Shaping a nanobody against a PhnB-like domain-containing protein

The starting design is a nanobody: EVQLVESGGGVVQPGGSLRLSCAASGSISSNNLVAWYRQAPGKQRELVALIGRYGSTDSADSVKGRFTISRVNAKDTVYLQMNSLRPEDTALYYCYMLRNGNSRGSKYWGQGTLVTVSS

Its target is a PhnB-like domain-containing protein: MKVRPYLTFNGQCQEAIDLYSNAFRTKASLIMRFSDLPENPKMVIPDSQKDWILQATIPFGDDYMRLSDCGGDHPLNEVPTERIAINVECSVEEVEYAFAVLSEEGEVGISLQETFFSPCHGVVFDKFGVMWNFVAQ

The predicted pose of the binder on its target:
């Protein structure tokens, strides 16, 4: 059994892919858009959603996460939550780089600091309200 | 509270060099993360280089090997040495600081200094 993050957006998924590709210096793969689906007279894709992300994968070394836009007429509830954070374990340099990028339009929850369990720990909420917990090794 | 003031921008030919300075009106300690961002016309703001709390440095792939960040804490100043400048480096350059602390974090921006690389 494996458990991995899956992030969902209201048409901002490409912007999120760009942000996370920059923050983690990685490239998304397997990007599929709603316009890549075969045309179906019974399921017309609105023009505003044709470029939305049906699914994409962002690799993190041997790990990954997936992202999509919530298509159709069912917008996500975008109420922020602090119950879930994406936990990132990496080098001090990787933490500092990603934290700088994510904090630019985001909000710092815990400033980068040394703790008894990590040489560099911090918490940031990105511009989409996604909570990131960084723990350098 | 910290105010950041950038200087050293200007017009330079391709292949030229410039040195940007970011002076703080409050103390810059080694515990703070300091960075340079840039924003070209019509583009999103992007991280260029950073200097971490223990003096380690990093930079975006687009400027790696050409730009060097440093700081002098006694002067409360951070520098960006820009070498081998290219037209695509034309942007407004911002100083950015993340203050270390126990409270919800403080982030500070300078007003920006313009760098133009043209023949």
């Amino acid at each position: 059994m494996k458990v991995r993050p899956y992030l969902t957006f209201n048409g901002q998924c490409q912007e999120a892919i760009d942000l996370y590709s920059n923050a983690f210096r990685t490239k998304a793969s397997l990007i599929m858009r709603f316009s890549d689906l075969p045309e179906n007279p019974k399921m017309v894709i609105p023009d505003s959603q044709k470029d939305w992300i049906l699914q994409a994968t962002i690799p993190f070394g041997d790990d990954y996460m997936r992202l999509s836009d919530c298509g159709g007429d069912h917008p996500l509830n975008e109420v922020p939550t602090e119950r879930i954070a994406i936990n990132v374990e990496c080098s001090v340099e990787e933490v500092e780089y990603a934290f700088a990028v994510l904090s630019e339009e985001g909000e710092v929850g815990i400033s980068l600091q040394e703790t008894f369990f990590s040489p560099c720990h911090g918490v940031v909420f990105d511009k989409f309200g996604v909570m990131w917990n960084f723990v350098a090794q | 509270e910290v105010q950041l003031v950038e200087s050293g921008g200007g017009v330079v030919q391709p292949g030229g060099s410039l040195r940007l300075s970011c002076a703080a009106s409050g103390s810059i300690s080694s515990n703070n993360l300091v960075a340079w961002y840039r924003q070209a016309p019509g583009k999103q703001r992007e991280l260029v280089a950073l200097i971490g709390r223990y003096g380690s440095t990093d930079s975006a792939d687009s400027v790696k090997g050409r730009f060097t960040i440093s700081r002098v804490n006694a002067k409360d100043t951070v520098y960006l040495q820009m070498n081998s400048l290219r037209p695509e480096d034309t942007a407004l350059y911002y100083c950015y600081m993340l203050r270390n602390g126990n409270s919800r974090g403080s982030k500070y921006w300078g007003q920006g200094t313009l760098v133009t690389v043209s023949s």

The binder's framework and CDR2 lie against the target helix running from Val92 to Glu104, while CDR3 follows the strand and loop beyond it. Numbering is sequential along each chain, with no antibody scheme. All structures and binding outcomes here are computed, not measured. Each design builds on the best so far, called the working design.

1. Binder Ser56 grazes target Glu93 and Glu96, and Arg104 pairs with target Glu82. What happens to binding with serine 56 to glutamate and arginine 104 to tyrosine? Prediction: It gets much weaker. No reliable pose emerges. Losing a salt bridge and adding negative charge beside glutamates may both hurt.

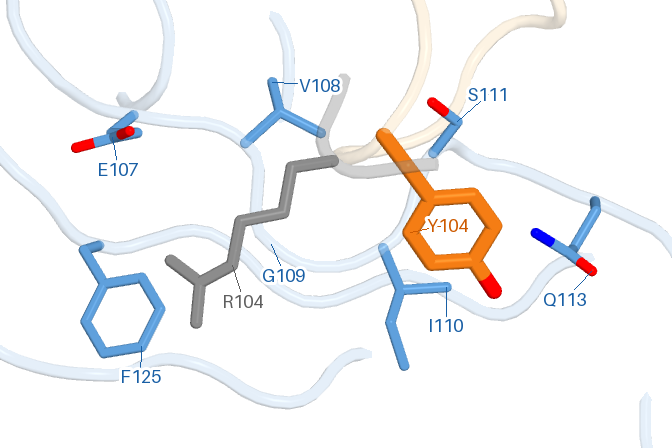
Arginine 104 to tyrosine, overlaid on the earlier pose, with the old side chain gray, the new orange, and target residues including Val108 and Ile110 blue. In every panel, a dashed line is a polar contact in that particular model; only those that persist from model to model count as bonds in the text.

2. Binder Gly52 and Arg53 meet target Glu96, Tyr96 hydrogen-bonds to target Ser103, and the binder's own Ser103 grazes target Ser111. Is binding better or worse with glycine 52 to glutamate, arginine 53 to tyrosine, tyrosine 96 to phenylalanine and serine 103 to aspartate? Prediction: Worse, most likely. The pose is uncertain, but the added acids may repel this acidic surface.

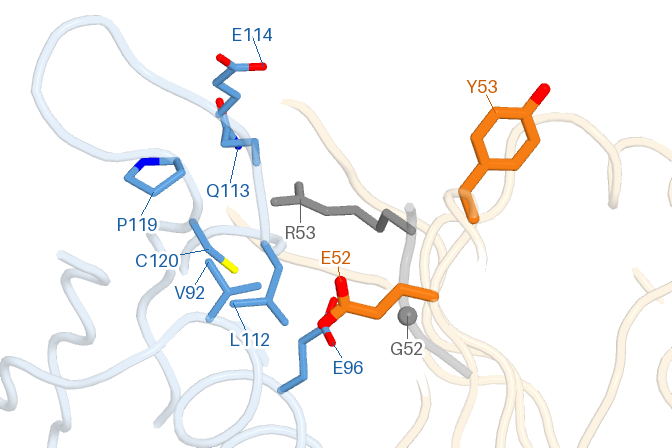
Arginine 53 to tyrosine and glycine 52 to glutamate, overlaid near target Glu96 and Gln113.

3. Binder Leu33 rests on target Glu96, and Gly105 shares a backbone hydrogen bond with target Val108. Would leucine 33 to valine, tyrosine 96 to asparagine, serine 103 to isoleucine and glycine 105 to glutamate compromise the hold? Prediction: Yes, probably. There is no dependable pose, though a side chain at 105 could crowd the target strand.

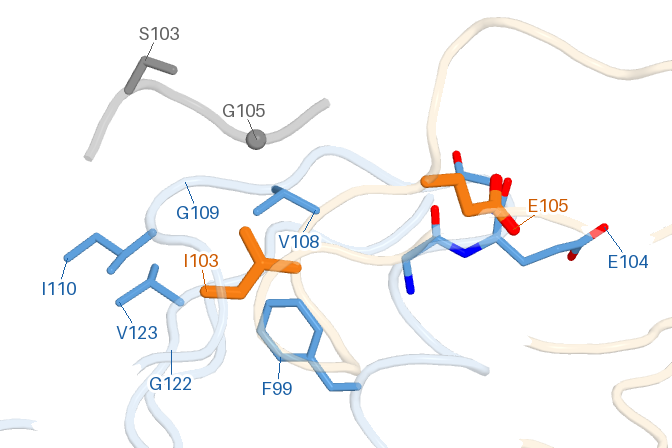
Glycine 105 to glutamate and serine 103 to isoleucine, overlaid near target Val108 and Gly109.

4. Binder Leu98 touches target Phe99, Asn100 and Gly101 meet the target's Ser111–Gln113 loop, and Asn32 has no steady partner. Is binding better with asparagine 32 to aspartate, leucine 98 to isoleucine, asparagine 100 to arginine and glycine 101 to isoleucine? Prediction: No, far worse. Without a reliable pose, the cause stays open.

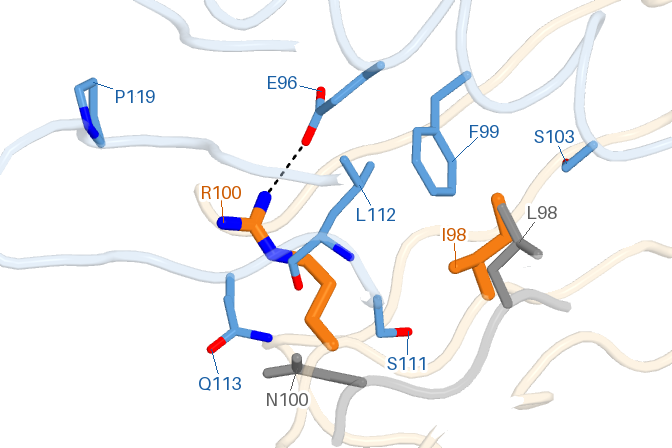
Leucine 98 to isoleucine and asparagine 100 to arginine, near target Phe99 and Ser111.

5. Binder Gly101 and Gly105 bond through their backbones to target Gln113 and Val108. What happens with glycine 101 to proline and glycine 105 to leucine? Prediction: Binding weakens greatly. The binder's placement is unresolved; these residues may not allow the backbone shape the glycines adopt.

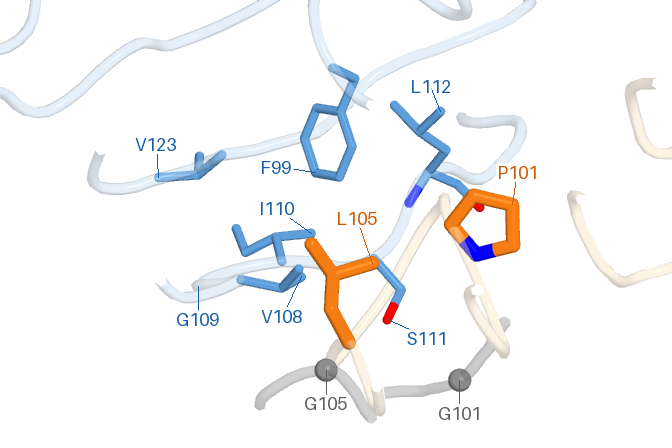
Glycine 101 to proline and glycine 105 to leucine, overlaid near target Val108 and Ser111.

6. Binder Lys107 hydrogen-bonds to the target backbone at Ser103, Glu104 and Gly106. Is binding better or worse with arginine 53 to methionine, tyrosine 96 to phenylalanine, glycine 101 to alanine and lysine 107 to tyrosine? Prediction: Much worse, most likely. No clear pose forms. Lysine's amine suits the exposed carbonyls at a helix end, so its loss may contribute.

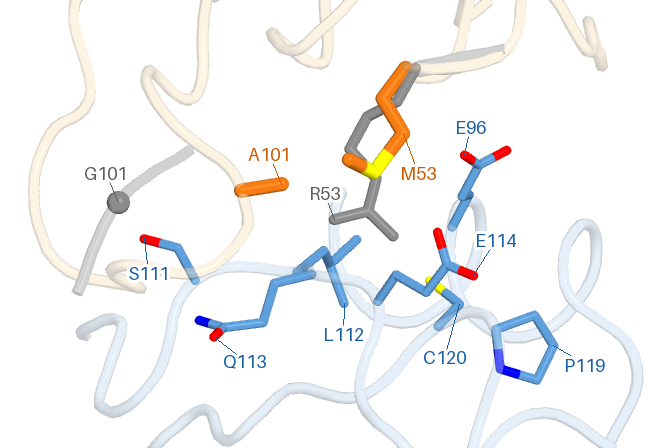
Arginine 53 to methionine and glycine 101 to alanine, overlaid near target Glu96 and Gln113.

7. Binder Leu33 and Gly52 both adjoin target Glu96. Would leucine 33 to glutamate, glycine 52 to alanine, glycine 101 to serine and lysine 107 to asparagine compromise the hold? Prediction: Yes, severely. With the pose uncertain, charge repulsion and the missing lysine are only suspects. The start remains the working design.

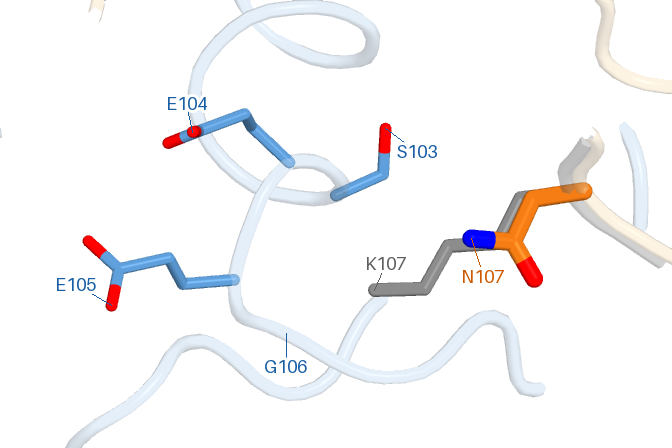
Lysine 107 to asparagine, overlaid near target Ser103, Glu104 and Gly106.

8. Binder Asp58 forms a salt bridge with target Arg25 and rests on target Tyr97. Is binding better with asparagine 32 to aspartate and aspartate 58 to asparagine? Prediction: Yes, better. Asn58 keeps the Tyr97 contact and hydrogen-bonds to target Arg25 and Glu93, while Asp32 finds no steady partner. A neutral amide plausibly suits a spot between opposite charges. Both substitutions carry forward.

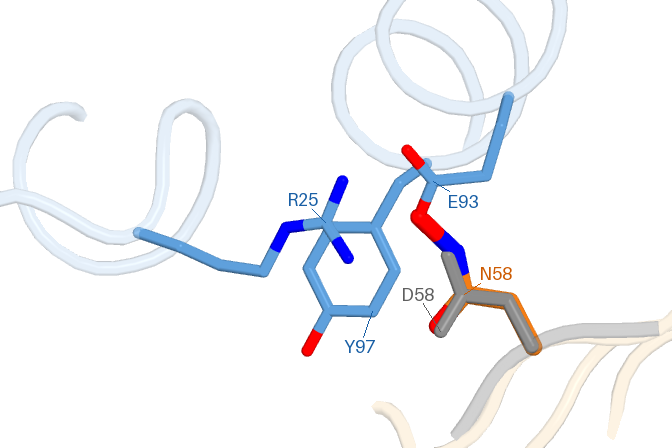
Aspartate 58 to asparagine, near target Arg25, Glu93 and Tyr97.

9. Binder Arg53 now pairs with target Glu114, Ser56 bonds to target Glu96, and binder Ser103 skims target Gly109. What happens with arginine 53 to leucine, serine 56 to arginine and serine 103 to glycine? Prediction: Binding improves. Leu53 lies against target Leu112 and Gln113, and Arg56 against target Val92. This packing may outweigh the lost salt bridge. All three join the working design.

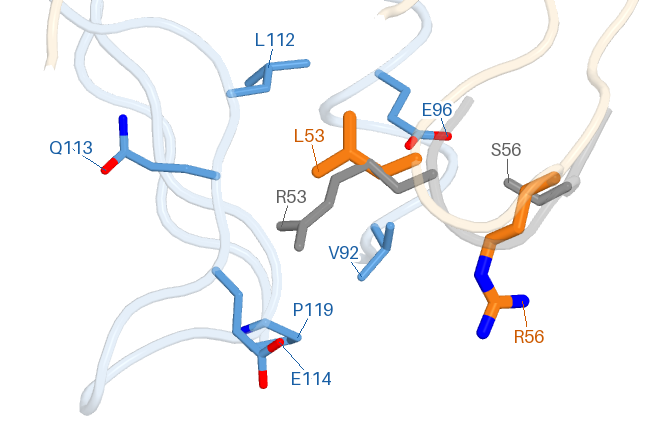
Arginine 53 to leucine and serine 56 to arginine, near target Val92, Glu96 and Leu112.

10. Binder Leu98 touches target Phe99 and Ser103, while Val34 has no steady contact. Is binding better or worse with valine 34 to methionine and leucine 98 to isoleucine? Prediction: Most likely neither. Ile98 meets target Phe99 and Val108, apparently an even trade between similar side chains. Neither substitution is kept.

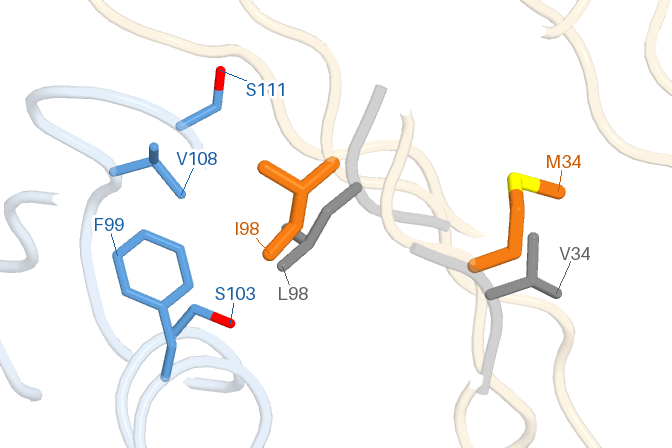
Leucine 98 to isoleucine and valine 34 to methionine, with target Phe99 and Val108.

11. Binder Gly52 grazes target Glu96; binder Gly55 and Ser106 lack steady partners. Would glycine 52 to alanine, glycine 55 to aspartate and serine 106 to valine compromise the hold? Prediction: Yes, greatly. Ala52 presses on Glu96, but binder Leu53 loses its contacts with target Glu96, Leu112 and Gln113, suggesting a shifted loop. The working design stands.

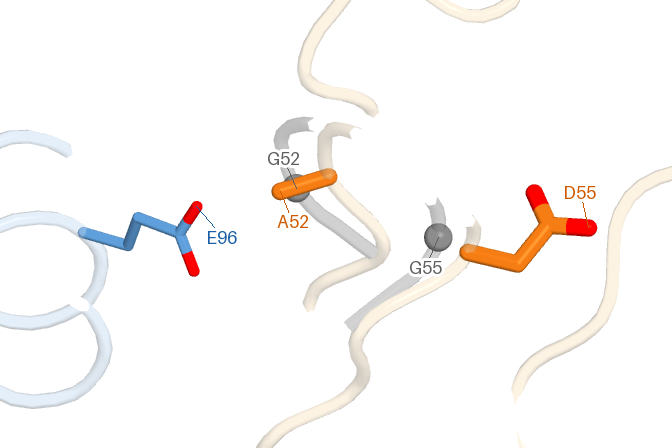
Glycine 52 to alanine and glycine 55 to aspartate, with target Glu96.

12. Binder Tyr96 and Leu98 both contact target Ser103, and Gly101 now bonds to target Ser111. Is binding better with glycine 52 to alanine, tyrosine 96 to leucine, leucine 98 to isoleucine and glycine 101 to isoleucine? Prediction: Yes, better. Binder Ala52 and Arg56 settle on target Glu96, Ile98 on target Val108, and Leu47 on target Ala100. Leu96 and Ile101 make no steady contact, so packing elsewhere may repay the lost hydrogen bonds. All four carry forward.

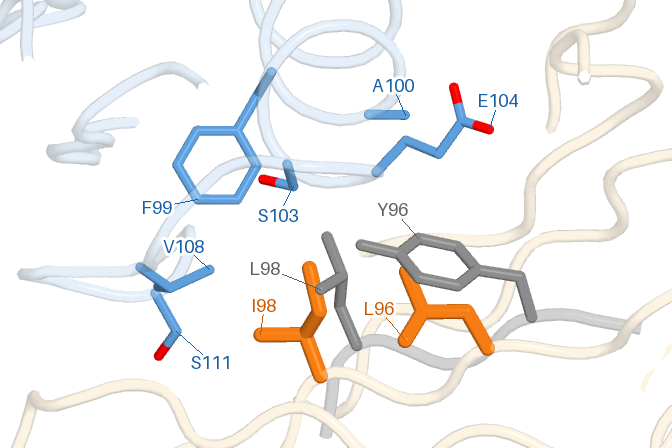
Leucine 98 to isoleucine and tyrosine 96 to leucine, near target Ser103 and Val108.

13. Binder Val34 and Arg99 have no lasting target contact. What happens with valine 34 to methionine and arginine 99 to lysine? Prediction: Binding is roughly unchanged. Neither replacement engages the target and the charge is preserved, which may explain the result. Neither is kept.

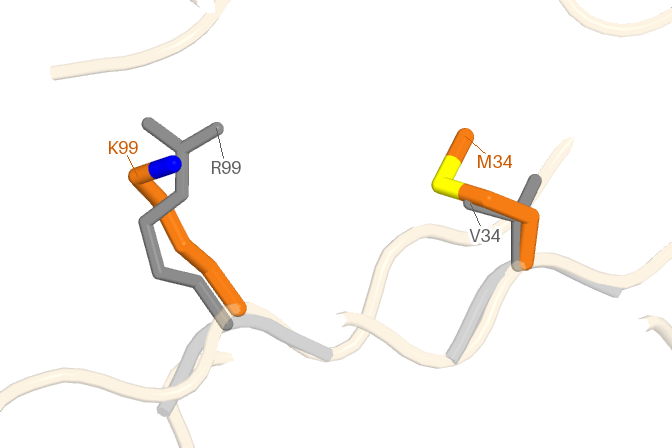
Arginine 99 to lysine and valine 34 to methionine, with no target residue close enough to draw.

14. Binder Tyr54 bonds to target Glu114, Arg104 skims target Gly109, and Lys107 holds the target helix's end. Is binding better or worse with tyrosine 54 to arginine, arginine 104 to glutamine and lysine 107 to serine? Prediction: Far worse, most likely. Arg54 gains a salt bridge with Glu114, but Ser107 lacks lysine's bonds to the target backbone, probably because it is too short. The working design stays.

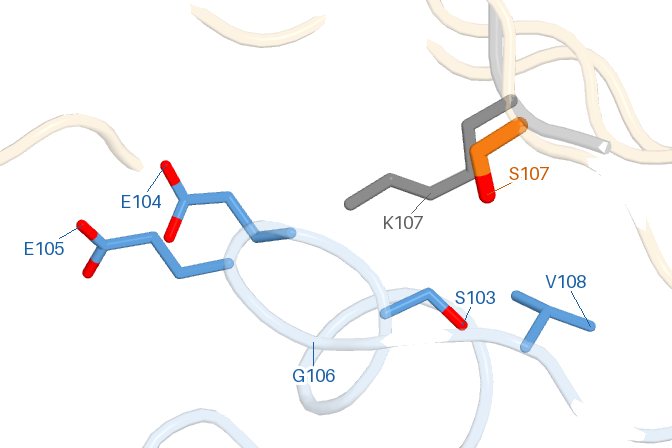
Lysine 107 to serine, near target Ser103, Glu104 and Gly106.

15. Neither binder Val34 nor Gly55 steadily touches the target. Would valine 34 to methionine and glycine 55 to aspartate compromise the hold? Prediction: Unlikely; it would probably tighten. The replacements also lack steady contacts, so the effect seems indirect. Binder Leu33 gains target Phe99 and Asn100 bonds to target Ser111, although Leu53 loses packing. Both substitutions are kept.

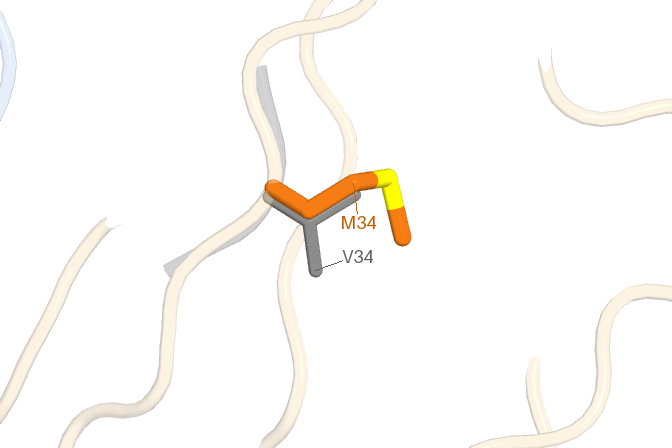
Valine 34 to methionine, with no target residue near enough to show.

16. Binder Ile98 nestles among target Phe99, Val108 and Ser111, and Tyr54 bonds to target Glu114. Is binding better with tyrosine 54 to histidine and isoleucine 98 to histidine? Prediction: No, far worse. His54 still bonds to Glu114. His98 bonds to target Ser103 but loses Val108 and Ser111, suggesting that a polar ring fits this largely nonpolar patch poorly. Neither is kept.

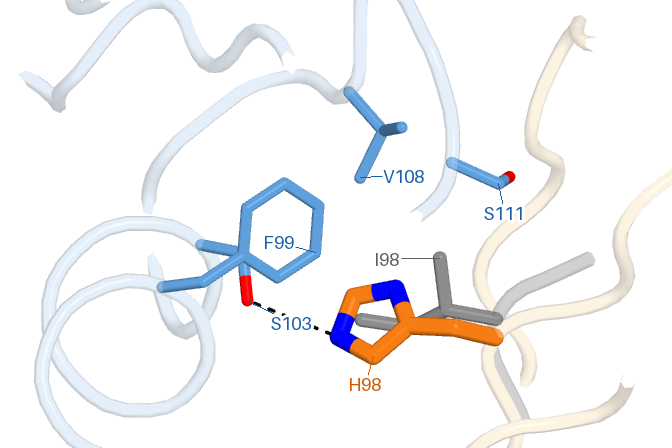
Isoleucine 98 to histidine, near target Phe99, Val108 and Ser111.

17. Binder Asn31 grazes target Leu112, Leu53 skims target Glu96 and Glu114, and Gly105 bonds to target Gly109. What happens with asparagine 31 to serine, leucine 53 to phenylalanine and glycine 105 to alanine? Prediction: Binding gets weaker. Phe53 and Ala105 gain packing, but binder Leu50 and Ile98 lose target Tyr97 and Phe99. The added bulk may ease the binder off the helix. None is kept.

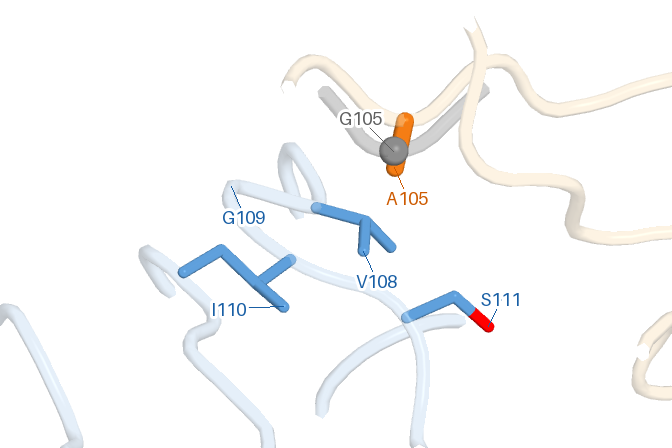
Glycine 105 to alanine, near target Val108, Gly109 and Ile110.

Design 15 is the best overall, predicted to bind far better than the start: EVQLVESGGGVVQPGGSLRLSCAASGSISSNDLMAWYRQAPGKQRELVALIALYDRTNSADSVKGRFTISRVNAKDTVYLQMNSLRPEDTALYYCLMIRNINGRGSKYWGQGTLVTVSS

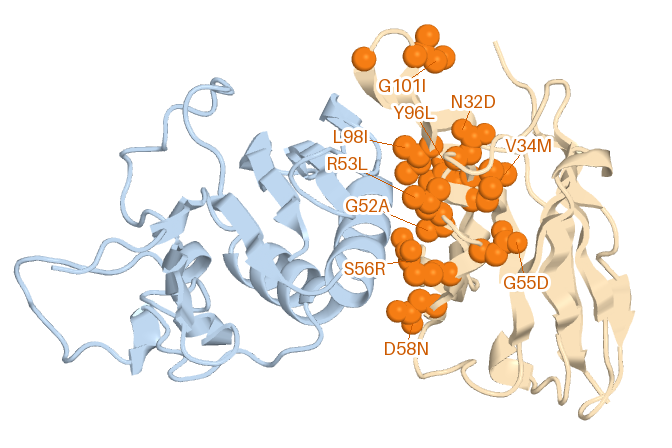
The final complex, with the target pale blue, the binder pale orange, and side chains that differ from the start as orange spheres.

The predictions favor nonpolar packing along the target helix and strand, with polar partners around it. Binder Leu47 and Leu50 cover target Tyr97, while Tyr37, Arg45 and Trp109 surround target Glu104; these binder positions are never varied. Target Phe99 takes aliphatic side chains, with leucine at binder position 33 and leucine or isoleucine at 98.

In CDR2, the predictions favor a small Ala52 and a positive Arg56 beside target Glu96, a neutral Asn58 beside target Glu93, and Tyr54 reaching target Glu114. In CDR3, they favor the long, positive Lys107 at the helix end and Gly105 against the strand.

They disfavor replacing binder Lys107, Gly105 or Arg104, putting histidine at 98, or placing acids at 33, 52 or 56. Because every design combines substitutions, each of these single-position preferences is an inference.